# Reading a minibinder interface on a LytTR domain

A proline, the second of two in a row, marked this binding site: a small nonpolar surface on a loop, amid arginines and lysines. The target was a LytTR family transcriptional regulator DNA-binding domain-containing protein from a Chloroflexota bacterium, possibly just one domain of it, and the binder was a 67-residue minibinder.

Target sequence: MKLDKFVVKPEPGKGVFLDLREIYYIEAEGDDCLFRTARKRRYRHIEPLNEVEARLPSPPFFRIHRSYIVNLNRARELRARGERDSEIKLDPPVNKVLPVSRTAYTELRKLLGI

Starting binder: SAEGYSEEFLELYRERMQALADRKAKGPVTLEDFAEIMAPLVDDDDEQSLRNAYEDWKKGVFEEVLQ

Modelled complex:
Amino acid sequence: MKLDKFVVKPEPGKGVFLDLREIYYIEAEGDDCLFRTARKRRYRHIEPLNEVEARLPSPPFFRIHRSYIVNLNRARELRARGERDSEIKLDPPVNKVLPVSRTAYTELRKLLGI
Amino acid sequence: SAEGYSEEFLELYRERMQALADRKAKGPVTLEDFAEIMAPLVDDDDEQSLRNAYEDWKKGVFEEVLQ
């Protein structure tokens, strides 16, 4: 049975259980990262993004950029804005537009069959 | 799609959508009106995201979450 939650750790010895489905994206912040959810909250986590990436199910979580992991189940639109400029737009109420690296864009298209 | 959202989130989302509709019935909804009404949900610390949400709301994208 798979756990459908991720435990964010805002500080040593404290854990907050987040439902994976409520996570929209995760952003690097120094040696830490921030989880953005459907509610107006950001949850700080004391691990760097690469550690978090290793512990999330993929799919639907996908490293789109050195600074971002996105939940593809919360993605609305994937756009190429030129040869090198790709973006992904997230569902309401977040509606964030995030950069997608060239390598990630290629991999993402293969994953989605587009 | 409402799939994967908690009942608590969906209740808040619907309630705020109704508040927007009520305000729209009284006249044009500005970005500032939208930000105030949607403050519990939208990221008003990120101007780009706020503007994106406002434009998406005008296009009916917010209703699509509930389908």

Every structure was computed and every effect came from comparing predicted interfaces; nothing was measured.

At the start, binder Y5 and F9 lay against target A38, the binder's acidic loop from D43 to D46 faced basic side chains, and its last two helices met target R76, K89, P92, P93 and N95. Each round began from the best design so far, and its substitutions were carried forward only if the prediction improved.

## The acidic loop and the first two helices

Round 1 combined A39Y and Q48E. Binder A39, in helix 2, had a backbone hydrogen bond to target K40, while Q48, in helix 3, only grazed target V97. Predicted binding was essentially unchanged, and the starting design stayed. The tyrosine just brushed K40, the glutamate found no lasting partner, and binder D45 lost its salt bridge to target R42, suggesting that the lost contacts were dispensable in this setting.

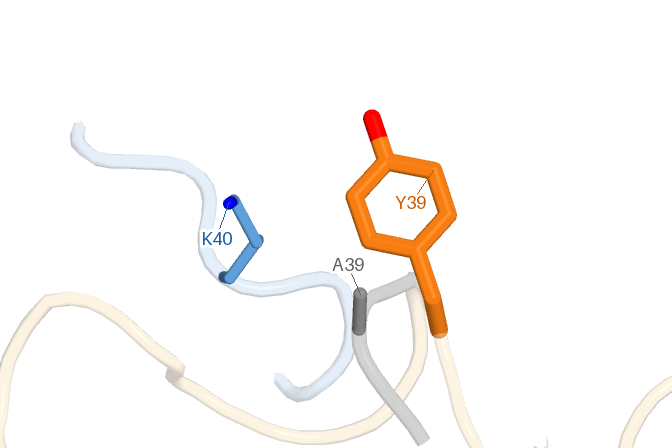
A39Y beside target K40, with the old side chain in gray, the new one in orange and the target in blue. Dashes in these pictures mark polar contacts in a single prediction; the text counts only contacts that most of the models share.

Round 2 made Y5I in the binder's opening loop, where the tyrosine had hydrogen-bonded to target Y24 and rested against A38 and R74. The modelled interface deteriorated sharply, and the binder could no longer be placed reliably. Isoleucine is hydrophobic but has neither a flat ring nor a hydroxyl, so the position probably needed one or both.

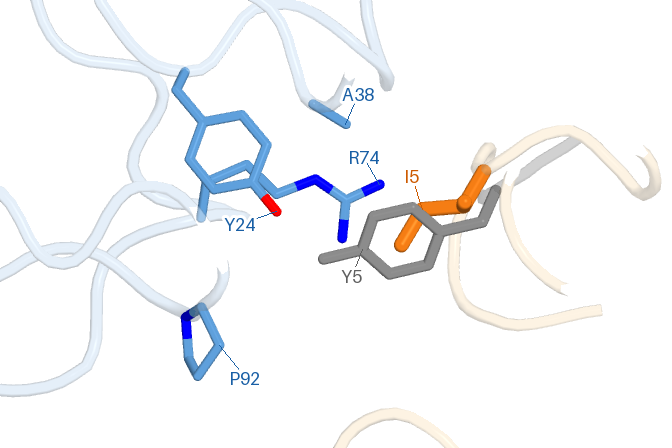
Y5I overlaid on the earlier design's pose, with target Y24, A38, R74 and P92.

Round 3 paired R23K with D44F. Binder R23, in helix 1, had no regular contact with the target, whereas D44, in the acidic loop, formed a salt bridge with target K40. Predicted affinity was higher, and this became the best design so far.

K23 stayed off the interface, and F44 only skimmed target R42, P93, V94 and N95. Their surroundings changed more: binder V42 replaced L41 against target P93, and binder D43 traded its salt bridge with target R36 for a backbone hydrogen bond and came to lean on K40. The loop may have settled into a better fit, although neither substitution was tested alone.

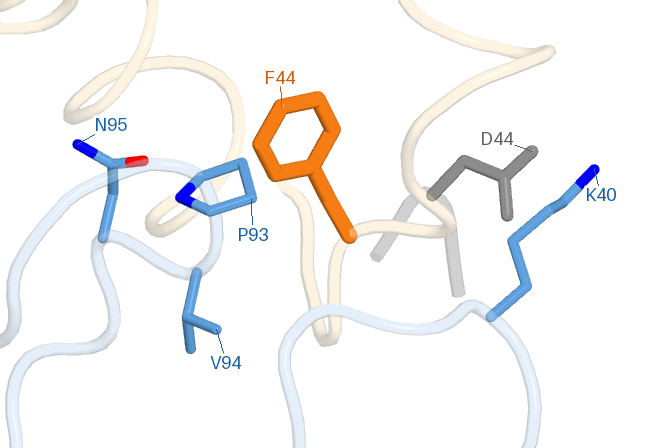
D44F with target K40, P93, V94 and N95.

Round 4 tried R16Q, at a helix 1 position with no persistent target partner. The variant was predicted to bind worse. Glutamine made no lasting contact either, but binder Y13 lost its packing against target P93, while binder N52 gained contact with target K89. The contacts gave no direct explanation; the arginine may have helped position helix 1.

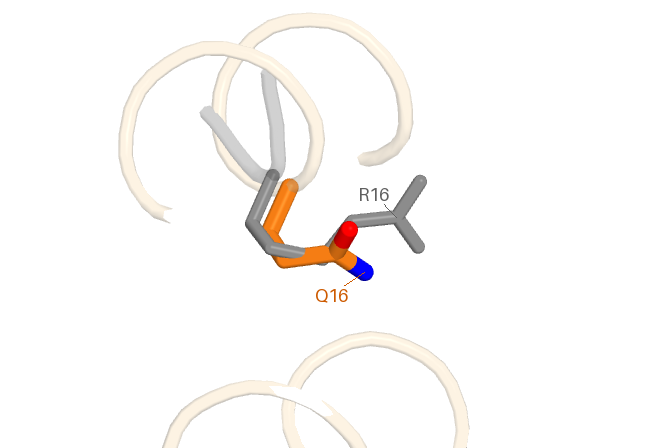
R16Q, with no target residue near enough to be drawn.

## Packing around target A38 and the proline pair

Round 5 brought together A39L and F62Y. Binder A39 had its backbone bond to target K40, and F62, in helix 4, lay on target P92 and P93. Predicted binding was much weaker, with no dependable arrangement of the complex. Proline rings pack well against aromatic faces, and an added hydroxyl might have been costly to bury there, but the bulkier leucine could also have been responsible.

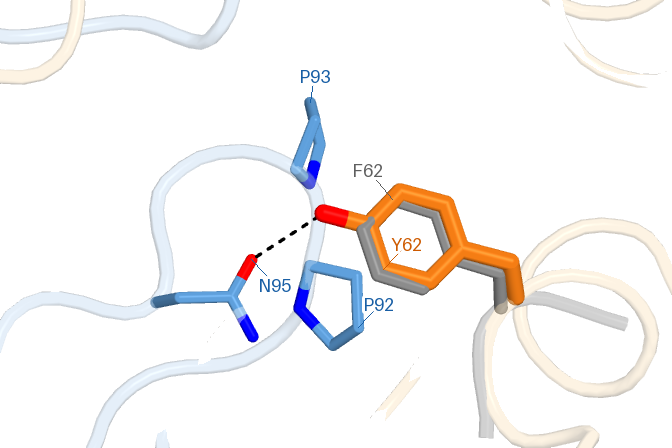
F62Y with target P92, P93 and N95.

In round 6, F9D was coupled with K59A. Binder F9, in helix 1, rested on target A38, while K59, in helix 3, had no consistent partner across the interface. Predicted affinity was far lower, and the binder's position became uncertain. A carboxylate pays heavily for leaving water to face a methyl group, which made F9D the likelier cause, though the pairing left that unproven.

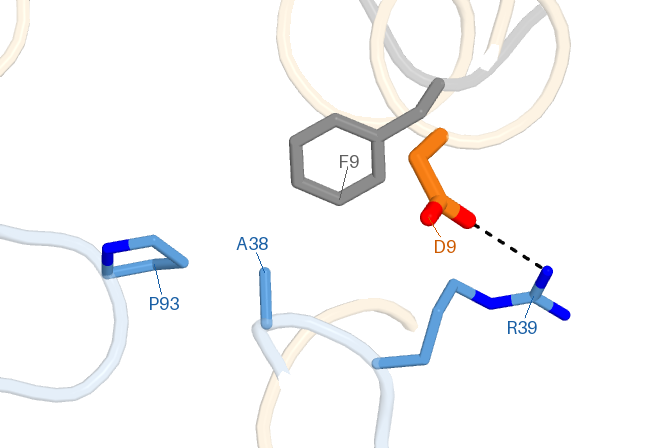
F9D with target A38, R39 and P93.

Round 7 changed the same phenylalanine alone, with F9M replacing the ring that lay against target A38. The modelled interface deteriorated. Methionine packed against target R39 instead, binder Y5 lost contact with target R74, and binder D45 gained a salt bridge to target K96. A flexible nonpolar chain apparently preserved docking but could not fill the space as the rigid ring had.

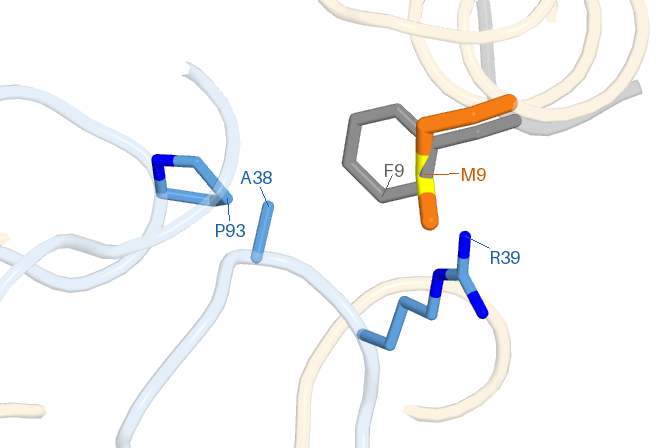
F9M near target A38, R39 and P93.

Round 8 joined F9N to V65P, altering the contact with target A38 and also a helix 4 valine that sat against target D91 and P92. This design was predicted to bind far worse, and no trustworthy placement emerged. Asparagine offers little nonpolar surface, and proline lacks the backbone NH that a helix uses for hydrogen bonding, so either could have done the damage.

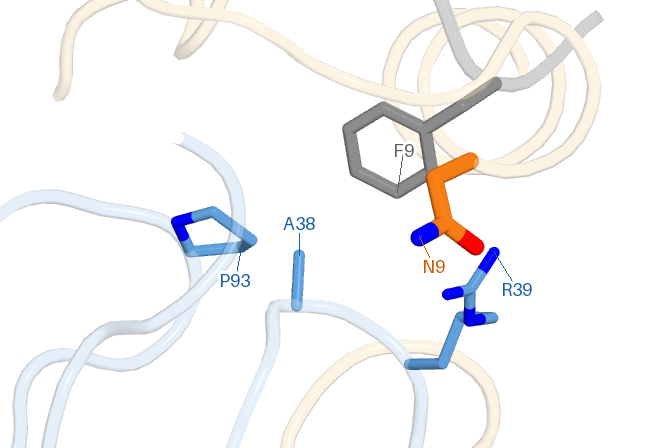
F9N alongside target A38, R39 and P93.

## Along the target's K89 to K96 stretch

Round 9 made D45E and D56N. In the binder's acidic loop, D45 hydrogen-bonded to target Y25, formed salt bridges with R36 and R42, and lay against K96. Binder D56, in helix 3, had a salt bridge to target K89 and a hydrogen bond to N95. The modelled interface deteriorated severely, leaving no reliable contacts to inspect. One substitution kept the charge but added length, and the other kept the shape but removed the charge. These polar networks may have required exact reach, a full charge, or both.

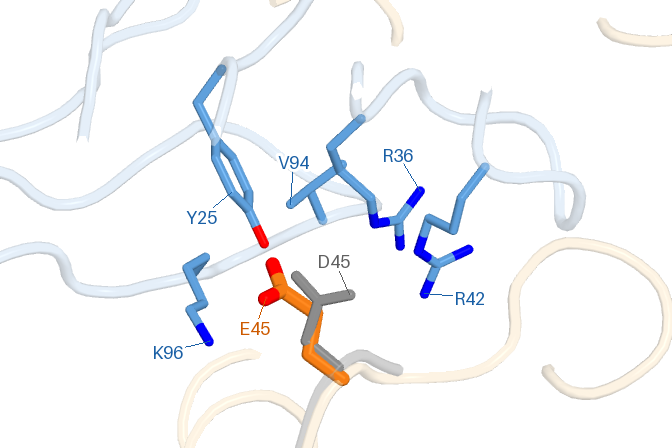
D45E superimposed on the earlier design's pose, with target Y25, R36, R42, V94 and K96.

Round 10 tested F62Q by itself, exchanging the binder ring that covered target P92 and P93 for an amide. Predicted affinity dropped steeply, and the complex had no well-defined geometry. Because this substitution stood alone, it showed that position 62 mattered, most likely because the prolines needed a broad nonpolar face that glutamine could not supply.

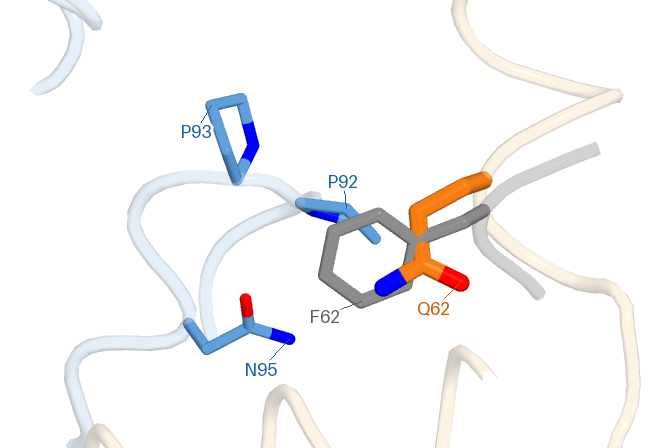
F62Q beside target P92, P93 and N95.

Round 11 introduced S49R in helix 3, where the binder's serine had made only glancing contact with target V94, N95 and K96. Predicted binding became far weaker, without a convincing docked position. A long cation probably had too little room, or was repelled by K96 and the nearby arginines. A residue with little contact can still be under tight constraints.

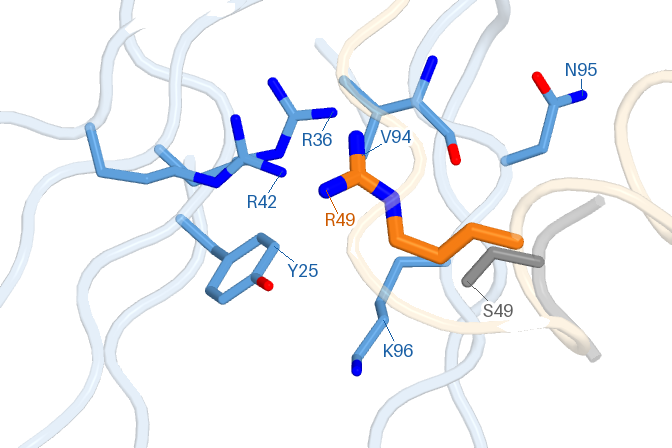
S49R laid onto the earlier design's pose, among target Y25, R36, R42, V94, N95 and K96.

Round 12 combined Y13M and L41Y. Binder Y13, in helix 1, packed against target P93, and L41, in helix 2, lightly brushed target A38, K40 and P93. The pair was predicted to bind much worse. M13 still reached P93, and Y41 only grazed K40. Binder D43 exchanged a backbone bond to target R42 for a salt bridge, and binder D45 gained a salt bridge to target K96. These modest shifts did not account for so large a loss.

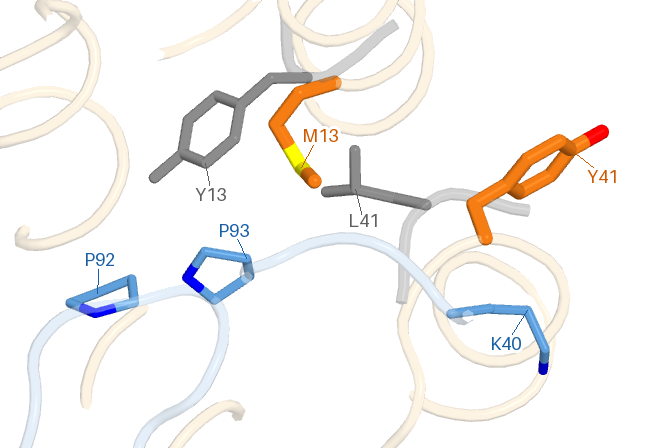
L41Y and Y13M with target K40, P92 and P93.

## The binder's N-terminal patch and the target's basic loop

Round 13 made G4F in the binder's opening loop, where glycine had been in faint contact with target D19, R21 and E22. Predicted affinity was lower. The new ring packed against target R21, but two backbone hydrogen bonds disappeared, from binder E3 to target R74 and from binder D43 to target R42. Glycine's backbone freedom may have been worth more than the added packing.

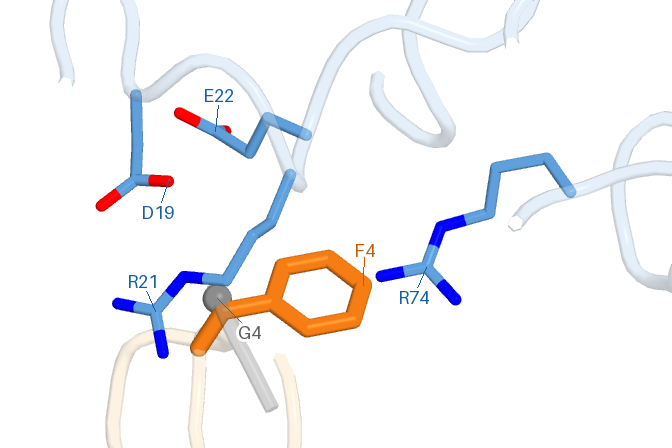
G4F with target D19, R21, E22 and R74.

Round 14 lengthened one acid in the binder's loop with D43E. The aspartate had made backbone hydrogen bonds with target R36 and R42 and leaned on K40. The modelled interface improved greatly, and the variant became the best design so far.

E43 kept the backbone bond to R36 and now both packed against target R41 and formed a salt bridge with it. Binder D45 moved its salt bridge from target R42 to R41 and added a backbone bond there. Binder F9 gained contact with target R39, while binder A39 lost its bond to target K40. The extra methylene plausibly gave the carboxylate the reach to engage R41, letting two acids gather around one arginine.

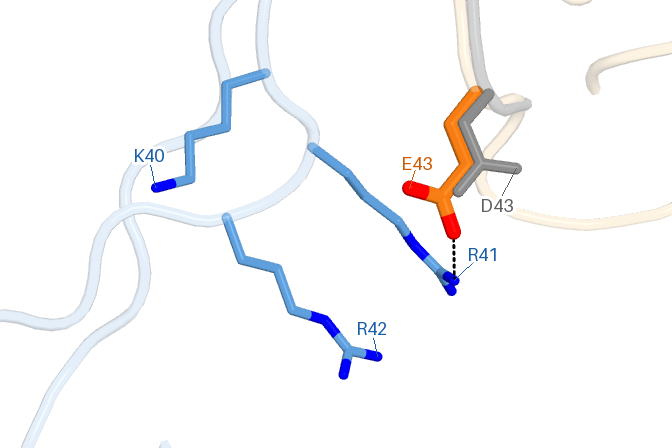
D43E with target K40, R41 and R42.

Round 15 applied F9Q and E15K, both in helix 1. Binder F9 now lay against target A38 and R39, and E15 had no stable contact with the target. Predicted binding was far weaker, and the binder had no clear placement. Loss of the ring fitted the earlier results at position 9, though adding positive charge to the partner of so basic a site may also have contributed.

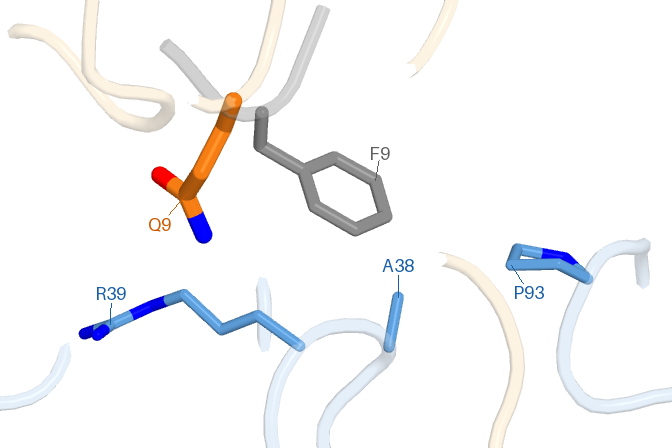
F9Q overlaid on the earlier design's pose, with target A38, R39 and P93.

Round 16 used F9W to enlarge the ring that touched target A38 and R39. The design was predicted to bind worse. Tryptophan packed against target A38 and P93, while binder Y13 lost P93 and binder E43 lost its hold on target R41. The older links from binder A39 and D45 to target K40 and R42 returned. The indole seemed to displace its neighbours and partly undo the new loop arrangement, suggesting that size mattered here as well as aromatic character.

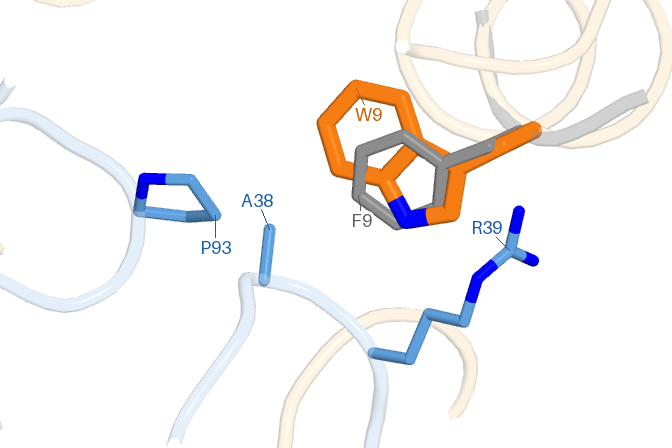
F9W next to target A38, R39 and P93.

Round 17 changed adjacent binder residues with G4A and Y5P. G4 had skimmed target D19, R21 and E22, while Y5 hydrogen-bonded to target Y24 and nestled against Y24, A38 and R74. Predicted affinity was much lower, and the docking was unresolved. Losing the tyrosine could have sufficed, as in round 2, but both substitutions would also have restricted the loop's backbone.

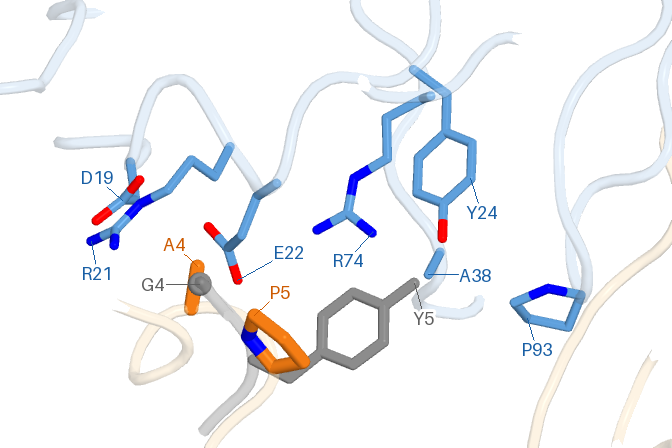
Y5P and G4A with target D19, R21, E22, Y24, A38, R74 and P93.

Round 18 shortened two side chains with D45S and V61A. Binder D45 had salt bridges to target R36 and R41, a backbone bond to R41, a hydrogen bond to Y25 and packing against K96. Binder V61, in helix 4, rested on target R76 and P92. The modelled interface deteriorated greatly, with no credible bound arrangement. Serine could not replace the charge and alanine offered less packing surface, so the loss may have arisen at either site.

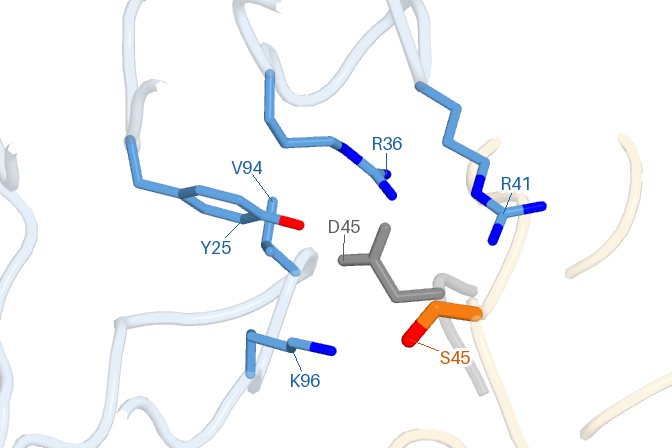
D45S superimposed on the earlier design's pose, with target Y25, R36, R41, V94 and K96.

## The interface as a whole

The best design overall came from round 14 and carried R23K, D43E and D44F. It was predicted to bind far better than the starting binder.

Final binder: SAEGYSEEFLELYRERMQALADKKAKGPVTLEDFAEIMAPLVEFDDEQSLRNAYEDWKKGVFEEVLQ

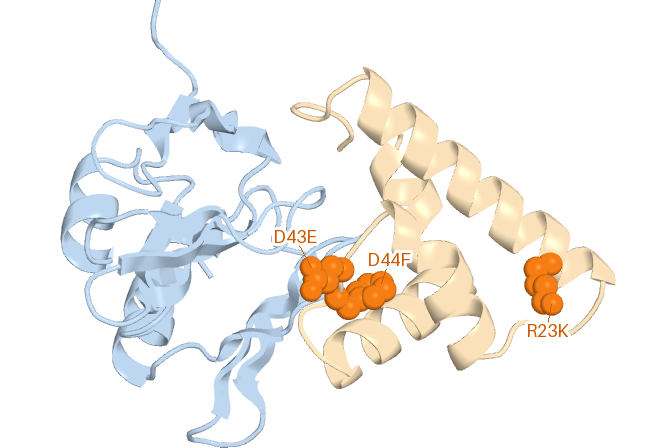
The whole final complex, with the target in pale blue, the binder in pale orange and the side chains changed by R23K, D43E and D44F as orange spheres.

The predictions favored three aromatic anchors on the binder, each supported by a single substitution: tyrosine at 5 against target Y24, A38 and R74, phenylalanine at 9 against A38 and R39, and phenylalanine at 62 over P92 and P93. At position 9, even methionine and tryptophan fell short. Binder Y13, V61 and V65 added packing around the prolines, though they were changed only in pairs and their separate contributions remained uncertain.

Facing the target's basic residues, the predictions favored acids with suitable reach, most clearly glutamate at binder position 43 for target R41. With less certainty, they favored keeping aspartate at 45 for target Y25, R36 and R41, and at 56 for target K89 and N95. Not every acid was needed, since phenylalanine at 44, introduced with lysine at 23, was preferred despite the loss of a salt bridge.

The predictions also favored leaving binder G4, R16 and S49 as they were, however little these touched the target. The changes to avoid were replacing the aromatic anchors with polar or aliphatic side chains, enlarging the residues at 4 or 9, and placing a bulky positive side chain at 49, beside target K96.